The starting design is an 83-residue minibinder that rests its third and fourth helices, and the loop between them, against bacterial flavoredoxin.

Target: MESVFAEMKAEDIGRNPFKLIGTDWMLITAGTKESFNTMTGAWGGLGVAWDKRVATCLVRPTRYTYEFMERSWSFSLCFFDEQYRDALTYCGTTSGRDVNKVAEAGLTPVFGEDTIYFAEARLVIECRKIYYQDIEPQNFLVPEIDGFYPKKDYHRMYVGEIIRCLSR

Starting design: SKEELFKKAKKVFKEFVKEIGPKVDSDDYSKAFLEYIEKKGVEPKVKEVLEKVIDFKDDIDVGKESFEENFDILARFVLRRMN

Predicted starting complex, target first:
């Protein structure tokens, strides 16, 4: 595989995070070379907390990727150009236990020192998990938000310290 | 034909977005959409497309605006996987 990524500072991420995450979507990936999983996410954030550059993502406990997020010290967030929209759509299907699904999406895993990410991404954010919190329905100050949870599968919010950003 | 189904599904979706969508918050969107297609009484294959598209929207936690912007891609994805 040819390396086309250049390392960059998190502060130099130039795309509006509302579009980057909410419109472009991302792949959330965790695991090891022997066993990893990915899913498409459209909710999360980039920010500063505990004097660290952090990224957040939300994963329902019913998703297969949740198991990998729980067992892993790190995860990656990968962002893609529009030509990969079909691949992100495919990876967003429920409960994939098969790494071949990644290959069917036309994605090439890169097994990095800290995380697993995809060669086709235009931006990779590598994170070390530093905090998590379950969304608690009693804390919705706007009760109508509970409407996103008809099955009561409230997300776990993961906060990752950004340890490396790769761009191309 | 799959192109015919796409056009019919898109027509129903555009009508929903125009007439109901502005009155529905993001957290009630999927419920309102399913109620709309049930009341509208669309043909079974068009209903199948629309139901699968909203299921996919819910599976990846896509918000109202992003879903509306990506309806075509999602619908065509669903249609390619239907028998």
């Amino acid at each position: 595989m040819e390396s086309v990524f250049a390392e960059m500072k998190a502060e130099d991420i130039g795309r509006n995070p509302f579009k980057l995450i909410g419109t472009d979507w991302m792949l959330i990936t965790a695991g090891t070379k022997e066993s990893f999983n990915t899913m498409t996410g459209a909710w999360g954030g980039l920010g500063v907390a505990w004097d660290k550059r952090v990224a957040t993502c939300l994963v329902r406990p019913t998703r297969y990727t949740y198991e990998f997020m729980e067992r892993s010290w790190s995860f990656s967030l990968c962002f893609f150009d529009e030509q990969y929209r079909d691949a992100l759509t495919y990876c967003g299907t429920t409960s994939g236990r098969d790494v071949n699904k990644v290959a069917e999406a036309g994605l090439t895993p890169v097994f990095g020192e800290d995380t697993i990410y995809f060669a086709e991404a235009r931006l990779v954010i590598e994170c070390r998990k530093i905090y998590y919190q379950d969304i608690e329905p009693q804390n919705f100050l706007v009760p109508e938000i509970d409407g996103f949870y008809p099955k009561k599968d409230y997300h776990r919010m993961y906060v990752g310290e950004i340890i490396r950003c790769l761009s191309r | 034909s799959k192109e015919e189904l796409f056009k019919k599904a898109k027509k129903v979706f555009k009508e929903f977005v125009k007439e109901i969508g502005p009155k529905v918050d993001s957290d009630d969107y999927s419920k309102a959409f399913l109620e709309y297609i049930e009341k509208k009484g669309v043909e079974p294959k068009v209903k199948e497309v629309l139901e699968k598209v909203i299921d996919f929207k819910d599976d990846i936690d896509v918000g109202k605006e992003s879903f509306e912007e990506n309806f075509d891609i999602l619908a065509r994805f669903v249609l390619r996987r239907m028998n």

The binder's Ile60, Val62 and Asn70 gather around target Trp25, while its Phe56 and Phe77 meet the target helix carrying Thr89. Its second helix reaches a separate patch around target Phe148. All structures and binding outcomes here come from computation rather than experiment. Each variant is compared with the parent, meaning the best design up to that point.

## Positions 61 and 66

What do Asp61Gln and Ser66Asn do together? Asp61, in the binder's loop, forms a salt bridge with target Arg60 and hydrogen bonds with Trp43 and His155. Ser66 hydrogen-bonds to target Gly22 and Trp25.

The pair is predicted to impair binding, and no reliable bound structure emerges. Losing the salt bridge is a plausible cause, though this variant cannot separate the edits.

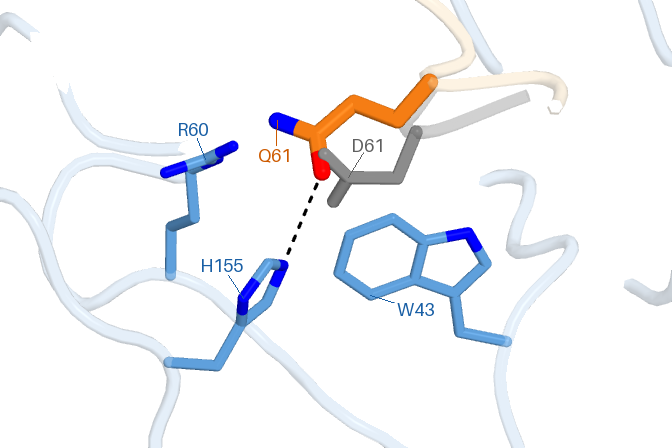
Asp61Gln, with the old side chain in gray, the new one in orange, and target Trp43, Arg60 and His155 in blue. In every panel, a dashed line is a polar contact in that particular model; some don't hold up in repeat predictions, and the text doesn't count them.

## Positions 62 and 81

How does Val62Phe fare alongside Arg81His? The loop's Val62 rests against target Trp25, while Arg81, on the fourth helix, only grazes target Tyr90.

This combination is computed to be unfavorable, so the starting design remains the parent. The variant's placement is uncertain, but phenylalanine may be too bulky for the loop position.

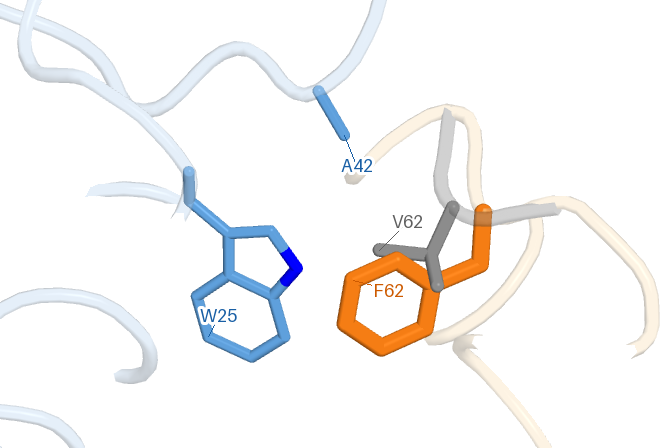
Val62Phe beside target Trp25 and Ala42.

## Position 56

What does Phe56Ile do on the third helix, where the ring lies against target Thr89 and Thr93?

It is predicted to improve binding, and the variant becomes the parent. Isoleucine touches both threonines, and binder Phe77 gains contact with target Asp86. A compact, branched side chain may fit this helical surface better than a ring.

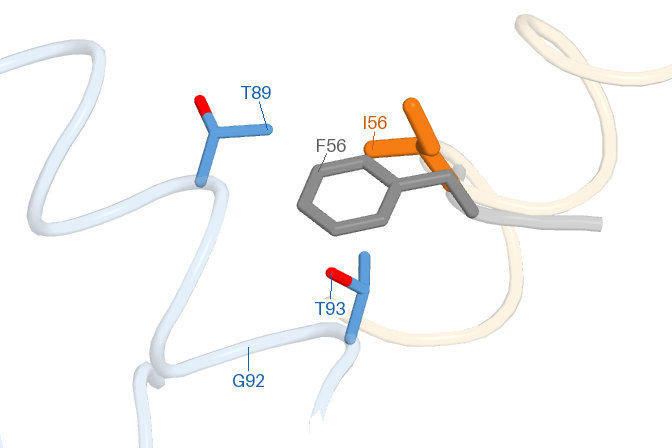
Phe56Ile with target Thr89, Gly92 and Thr93.

## Position 70

What follows from Asn70Leu? This fourth-helix asparagine lies against target Trp25 and hydrogen-bonds to Arg85 and the backbone of Thr23.

The edit is computed to be strongly favorable and is carried forward. Leucine nestles against target Trp25 and Arg85. Elsewhere, binder Ser66 trades its hydrogen bond with target Trp25 for one with Thr23, binder Glu69 pairs with target Lys19, and binder Asp59 reaches target Thr93. Covering the tryptophan ring and the arginine's hydrocarbon stem probably outweighs the lost hydrogen bonds.

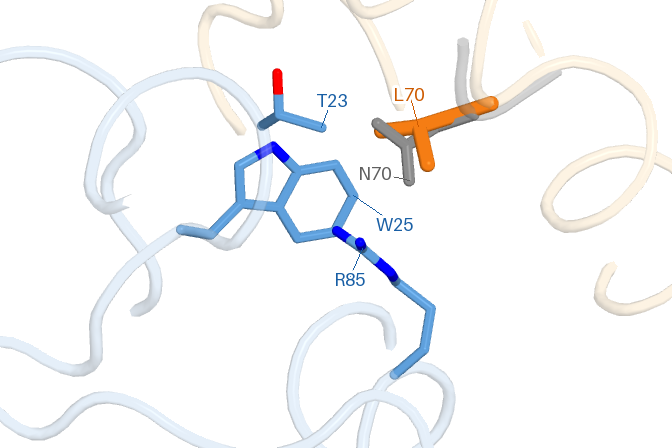
Asn70Leu among target Thr23, Trp25 and Arg85.

## Position 73

How does Ile73His affect the fourth helix, where the isoleucine leans on target Arg85?

It is predicted to be harmless but no help, and is not kept. Histidine touches target Arg85 and Asp86 and hydrogen-bonds to Thr89. Those gains may be offset as binder Glu69 loses its salt bridge and Asp59 leaves target Thr93.

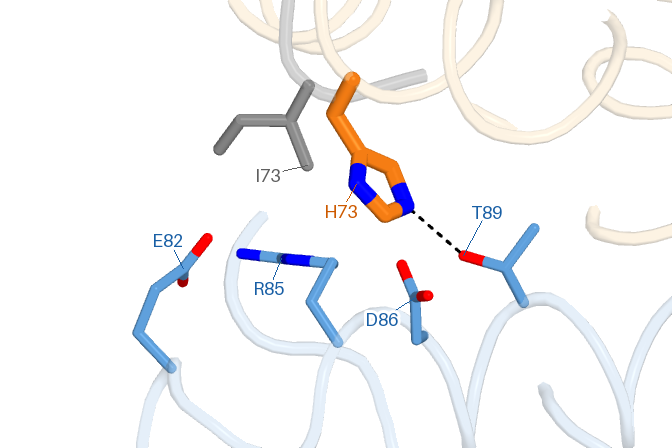
Ile73His near target Glu82, Arg85, Asp86 and Thr89.

## Position 62

What happens with Val62Leu, which adds one carbon where the loop meets target Trp25?

Binding is predicted to be severely impaired, so valine stays. Leucine still touches the tryptophan, but the binder loses its hydrogen bond to target Thr23 and its salt bridge to Lys19. Together with the phenylalanine variant, this suggests there is little spare room.

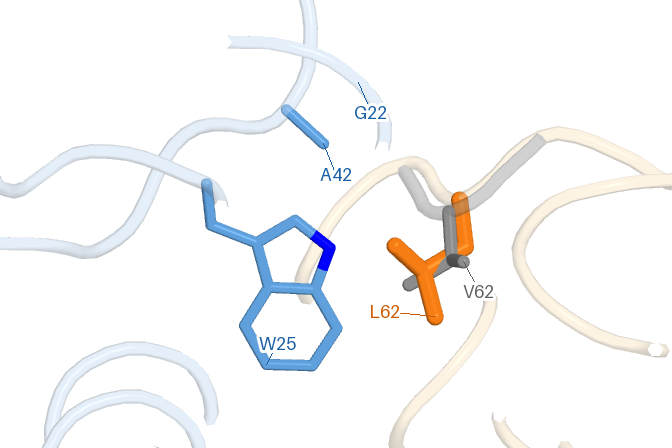
Val62Leu with target Gly22, Trp25 and Ala42.

## Histidine at 56

What does Ile56His do to the contact with target Thr89 and Thr93?

The edit is predicted to be very harmful and is dropped. There is no dependable structure to inspect, but a polar ring may be a poor partner for the threonines' methyl groups.

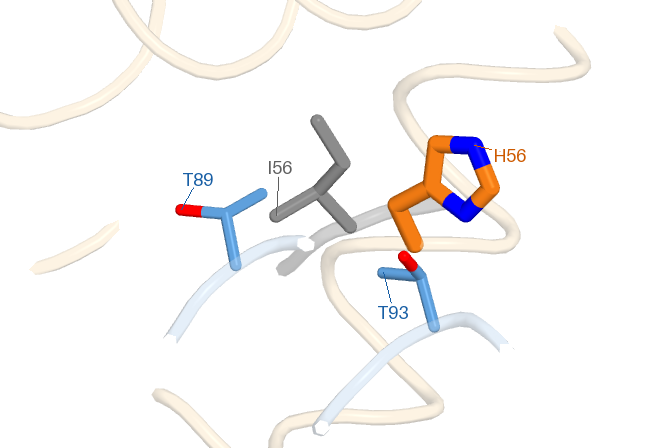
Ile56His beside target Thr89 and Thr93.

## Position 66

How does Ser66Asn behave alone? In this parent, the fourth-helix serine hydrogen-bonds to target Thr23 and the backbone of Gly22.

It is computed to be neutral, and serine stays. Asparagine bonds to target Trp25 instead, while binder Glu69 loses its salt bridge. This points to Asp61Gln as the likelier problem in the first variant, although the parent has since changed.

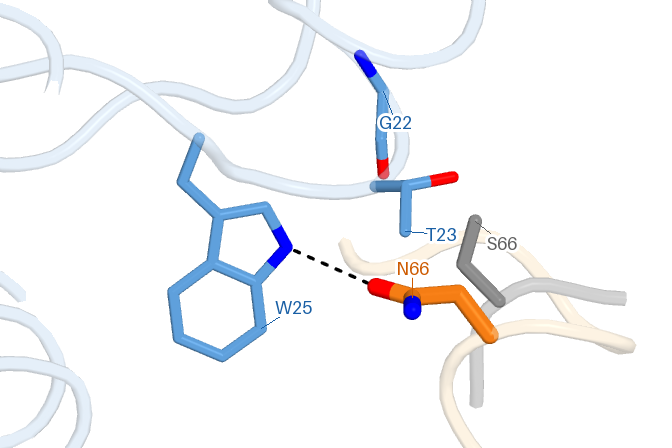
Ser66Asn with target Gly22, Thr23 and Trp25.

## Position 77

What comes of Phe77Ile, where the fourth helix lays a ring across target Asp86, Thr89 and Tyr90?

The edit is computed to be highly unfavorable, and phenylalanine is retained. The variant cannot be placed with confidence, but isoleucine is probably too small to span this patch. The same substitution thus has opposite predicted effects at binder positions 56 and 77.

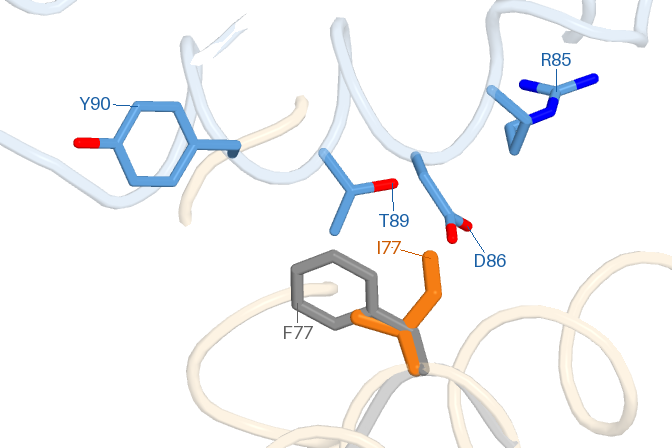
Phe77Ile laid onto the parent's pose, with target Arg85, Asp86, Thr89 and Tyr90.

## Positions 25 and 27

What is the effect of pairing Asp25Ser with Asp27Pro? Binder Asp25 sits in a loop with no lasting target contact, while Asp27, on the second helix, touches target Glu144, Gly147 and Phe148.

Together they are predicted to be helpful, and both enter the parent. Proline meets the same three residues, and serine makes no consistent contact. Removing negative charge near target Glu144 may ease repulsion, but neither edit can be credited alone.

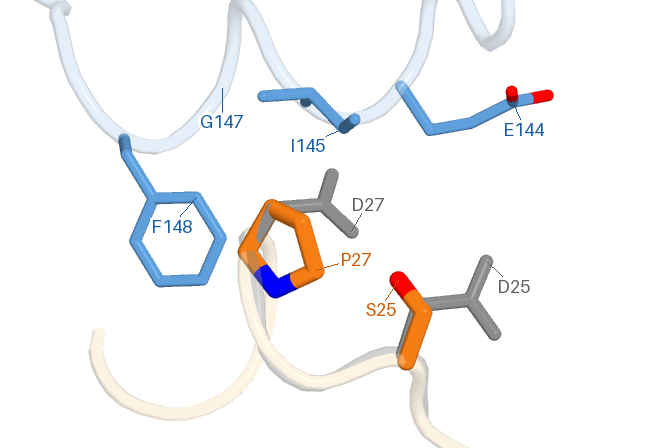
Asp27Pro and Asp25Ser with target Glu144, Ile145, Gly147 and Phe148.

## Positions 59 and 60

How do Asp59Leu and Ile60Phe fare on the third helix? Asp59 touches target Thr93 and makes a backbone hydrogen bond with Arg63. Ile60 sits against target Trp25, Thr40 and Gly92.

The pair is predicted to impair binding greatly and is set aside. Leucine keeps the old contacts, and phenylalanine adds target Thr89, Thr93 and a backbone hydrogen bond with Ala42. However, binder Glu69, Leu70 and Leu74 lose touch with target Lys19, Thr23 and Trp25, respectively. The added bulk may lever the fourth helix away, though either edit could be responsible.

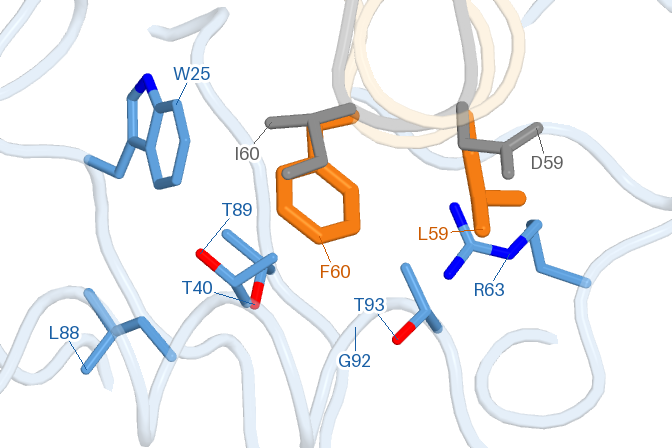
Ile60Phe and Asp59Leu among target Trp25, Thr40, Arg63, Thr89, Gly92 and Thr93.

## Leucine at 56

What does Ile56Leu change, given that it only moves a branch on the side chain facing target Thr89 and Thr93?

It is predicted to be harmful, so isoleucine remains. Leucine holds target Thr89 but not Thr93, and other contacts shift in both directions. Branching close to the backbone may help isoleucine fit both threonines.

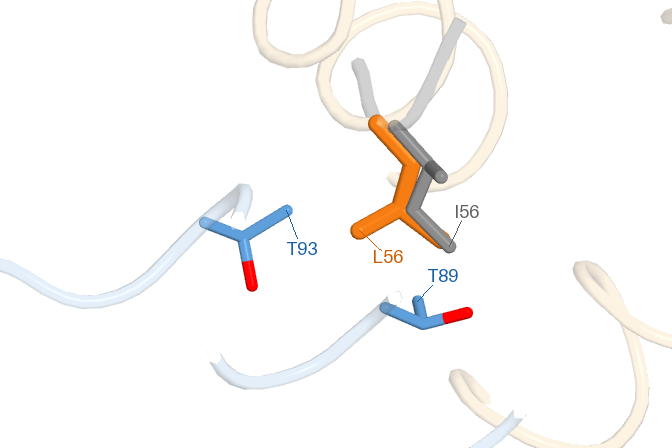
Ile56Leu beside target Thr89 and Thr93.

## Position 81

What about Arg81Lys, where the arginine now just brushes target Asp86?

Predicted binding is essentially unchanged, and the parent stands. Lysine finds no regular partner, and binder Leu74 slips off target Trp25. Position 81 appears peripheral, which makes Val62Phe the likelier culprit in the second variant.

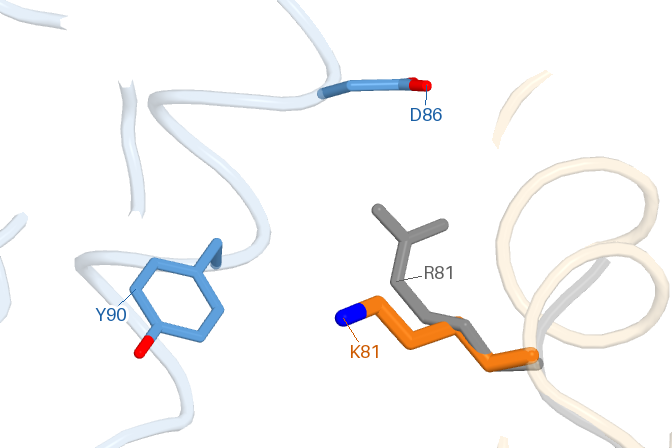
Arg81Lys near target Asp86 and Tyr90.

## Positions 27 and 69

What happens when Pro27Gln accompanies Glu69Ser? The proline lies against target Glu144, Gly147 and Phe148, and the fourth-helix glutamate forms a salt bridge with target Lys19.

The combination is computed to be neutral and is not adopted. Glutamine keeps proline's partners and hydrogen-bonds to the backbone of target Glu144, while serine only skims target Thr23. Either both edits matter little or their effects cancel.

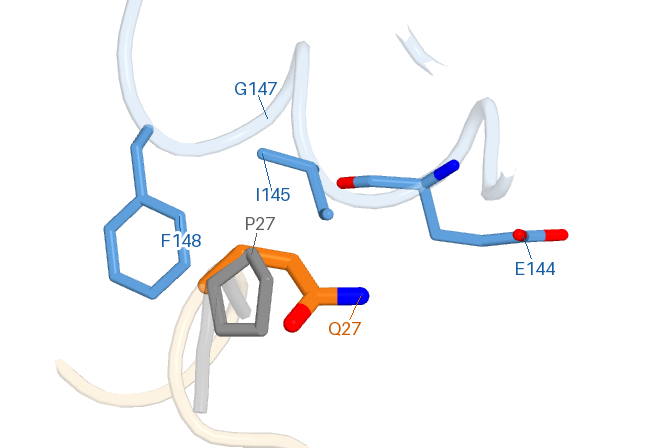
Pro27Gln with target Glu144, Ile145, Gly147 and Phe148.

## Position 69

How does Glu69Lys fare, reversing the charge that pairs with target Lys19?

The reversal is predicted to be harmless, though glutamate stays in the parent. Lysine has no stable contact, and binder Leu70 and Leu74 lose target Thr23 and Trp25, respectively. The salt bridge probably contributes little, as is common where water competes for charged groups.

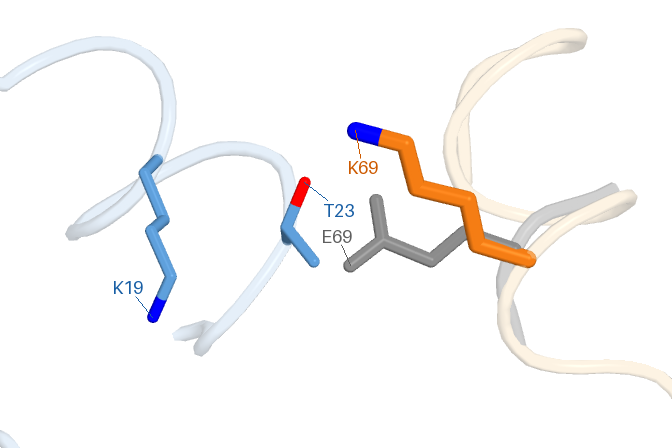
Glu69Lys near target Lys19 and Thr23.

## Position 27

What does Pro27Ala do at the patch formed by target Glu144, Gly147 and Phe148?

It makes no clear difference to computed binding, and proline is kept. Alanine still touches target Gly147 and Phe148. Proline's ring therefore seems dispensable, consistent with the earlier gain coming from the loss of one or both aspartates.

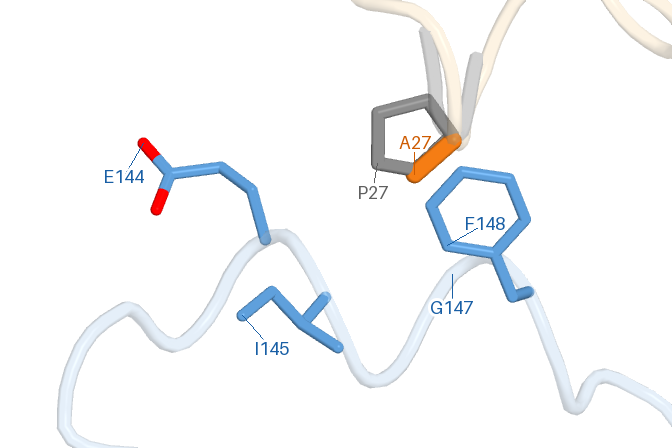
Pro27Ala with target Glu144, Ile145, Gly147 and Phe148.

## What the target favors

The best design carries Asp25Ser, Asp27Pro, Phe56Ile and Asn70Leu. It is predicted to bind far better than the start, with a confidently modelled interface.

Final design: SKEELFKKAKKVFKEFVKEIGPKVSSPDYSKAFLEYIEKKGVEPKVKEVLEKVIDIKDDIDVGKESFEELFDILARFVLRRMN

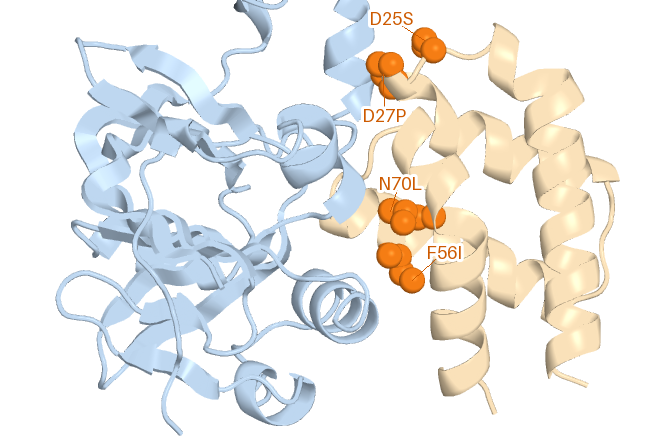
The whole final complex, with the target in pale blue, the binder in pale orange, and side chains that differ from the start as orange spheres.

The predictions favor a closely fitted nonpolar core around target Trp25 and the target helix running from Arg85 to Thr93. On the binder, that means leucine at 70, isoleucine at 56, a small valine at 62 and a broad phenylalanine at 77. They also support keeping binder Asp61 opposite target Arg60, along with binder Asp59 and Ile60, although this evidence comes from paired edits.

The margins are more forgiving. Binder position 27 accepts several uncharged side chains, and positions 66, 69, 73 and 81 each tolerate a substitution. The changes to avoid are extra bulk in and beside the binder's central loop, a ring or differently branched side chain at 56, loss of the ring at 77, and probably negative charge near target Glu144. Across these variants, predicted binding appears to depend more on how well the core fits than on added contacts.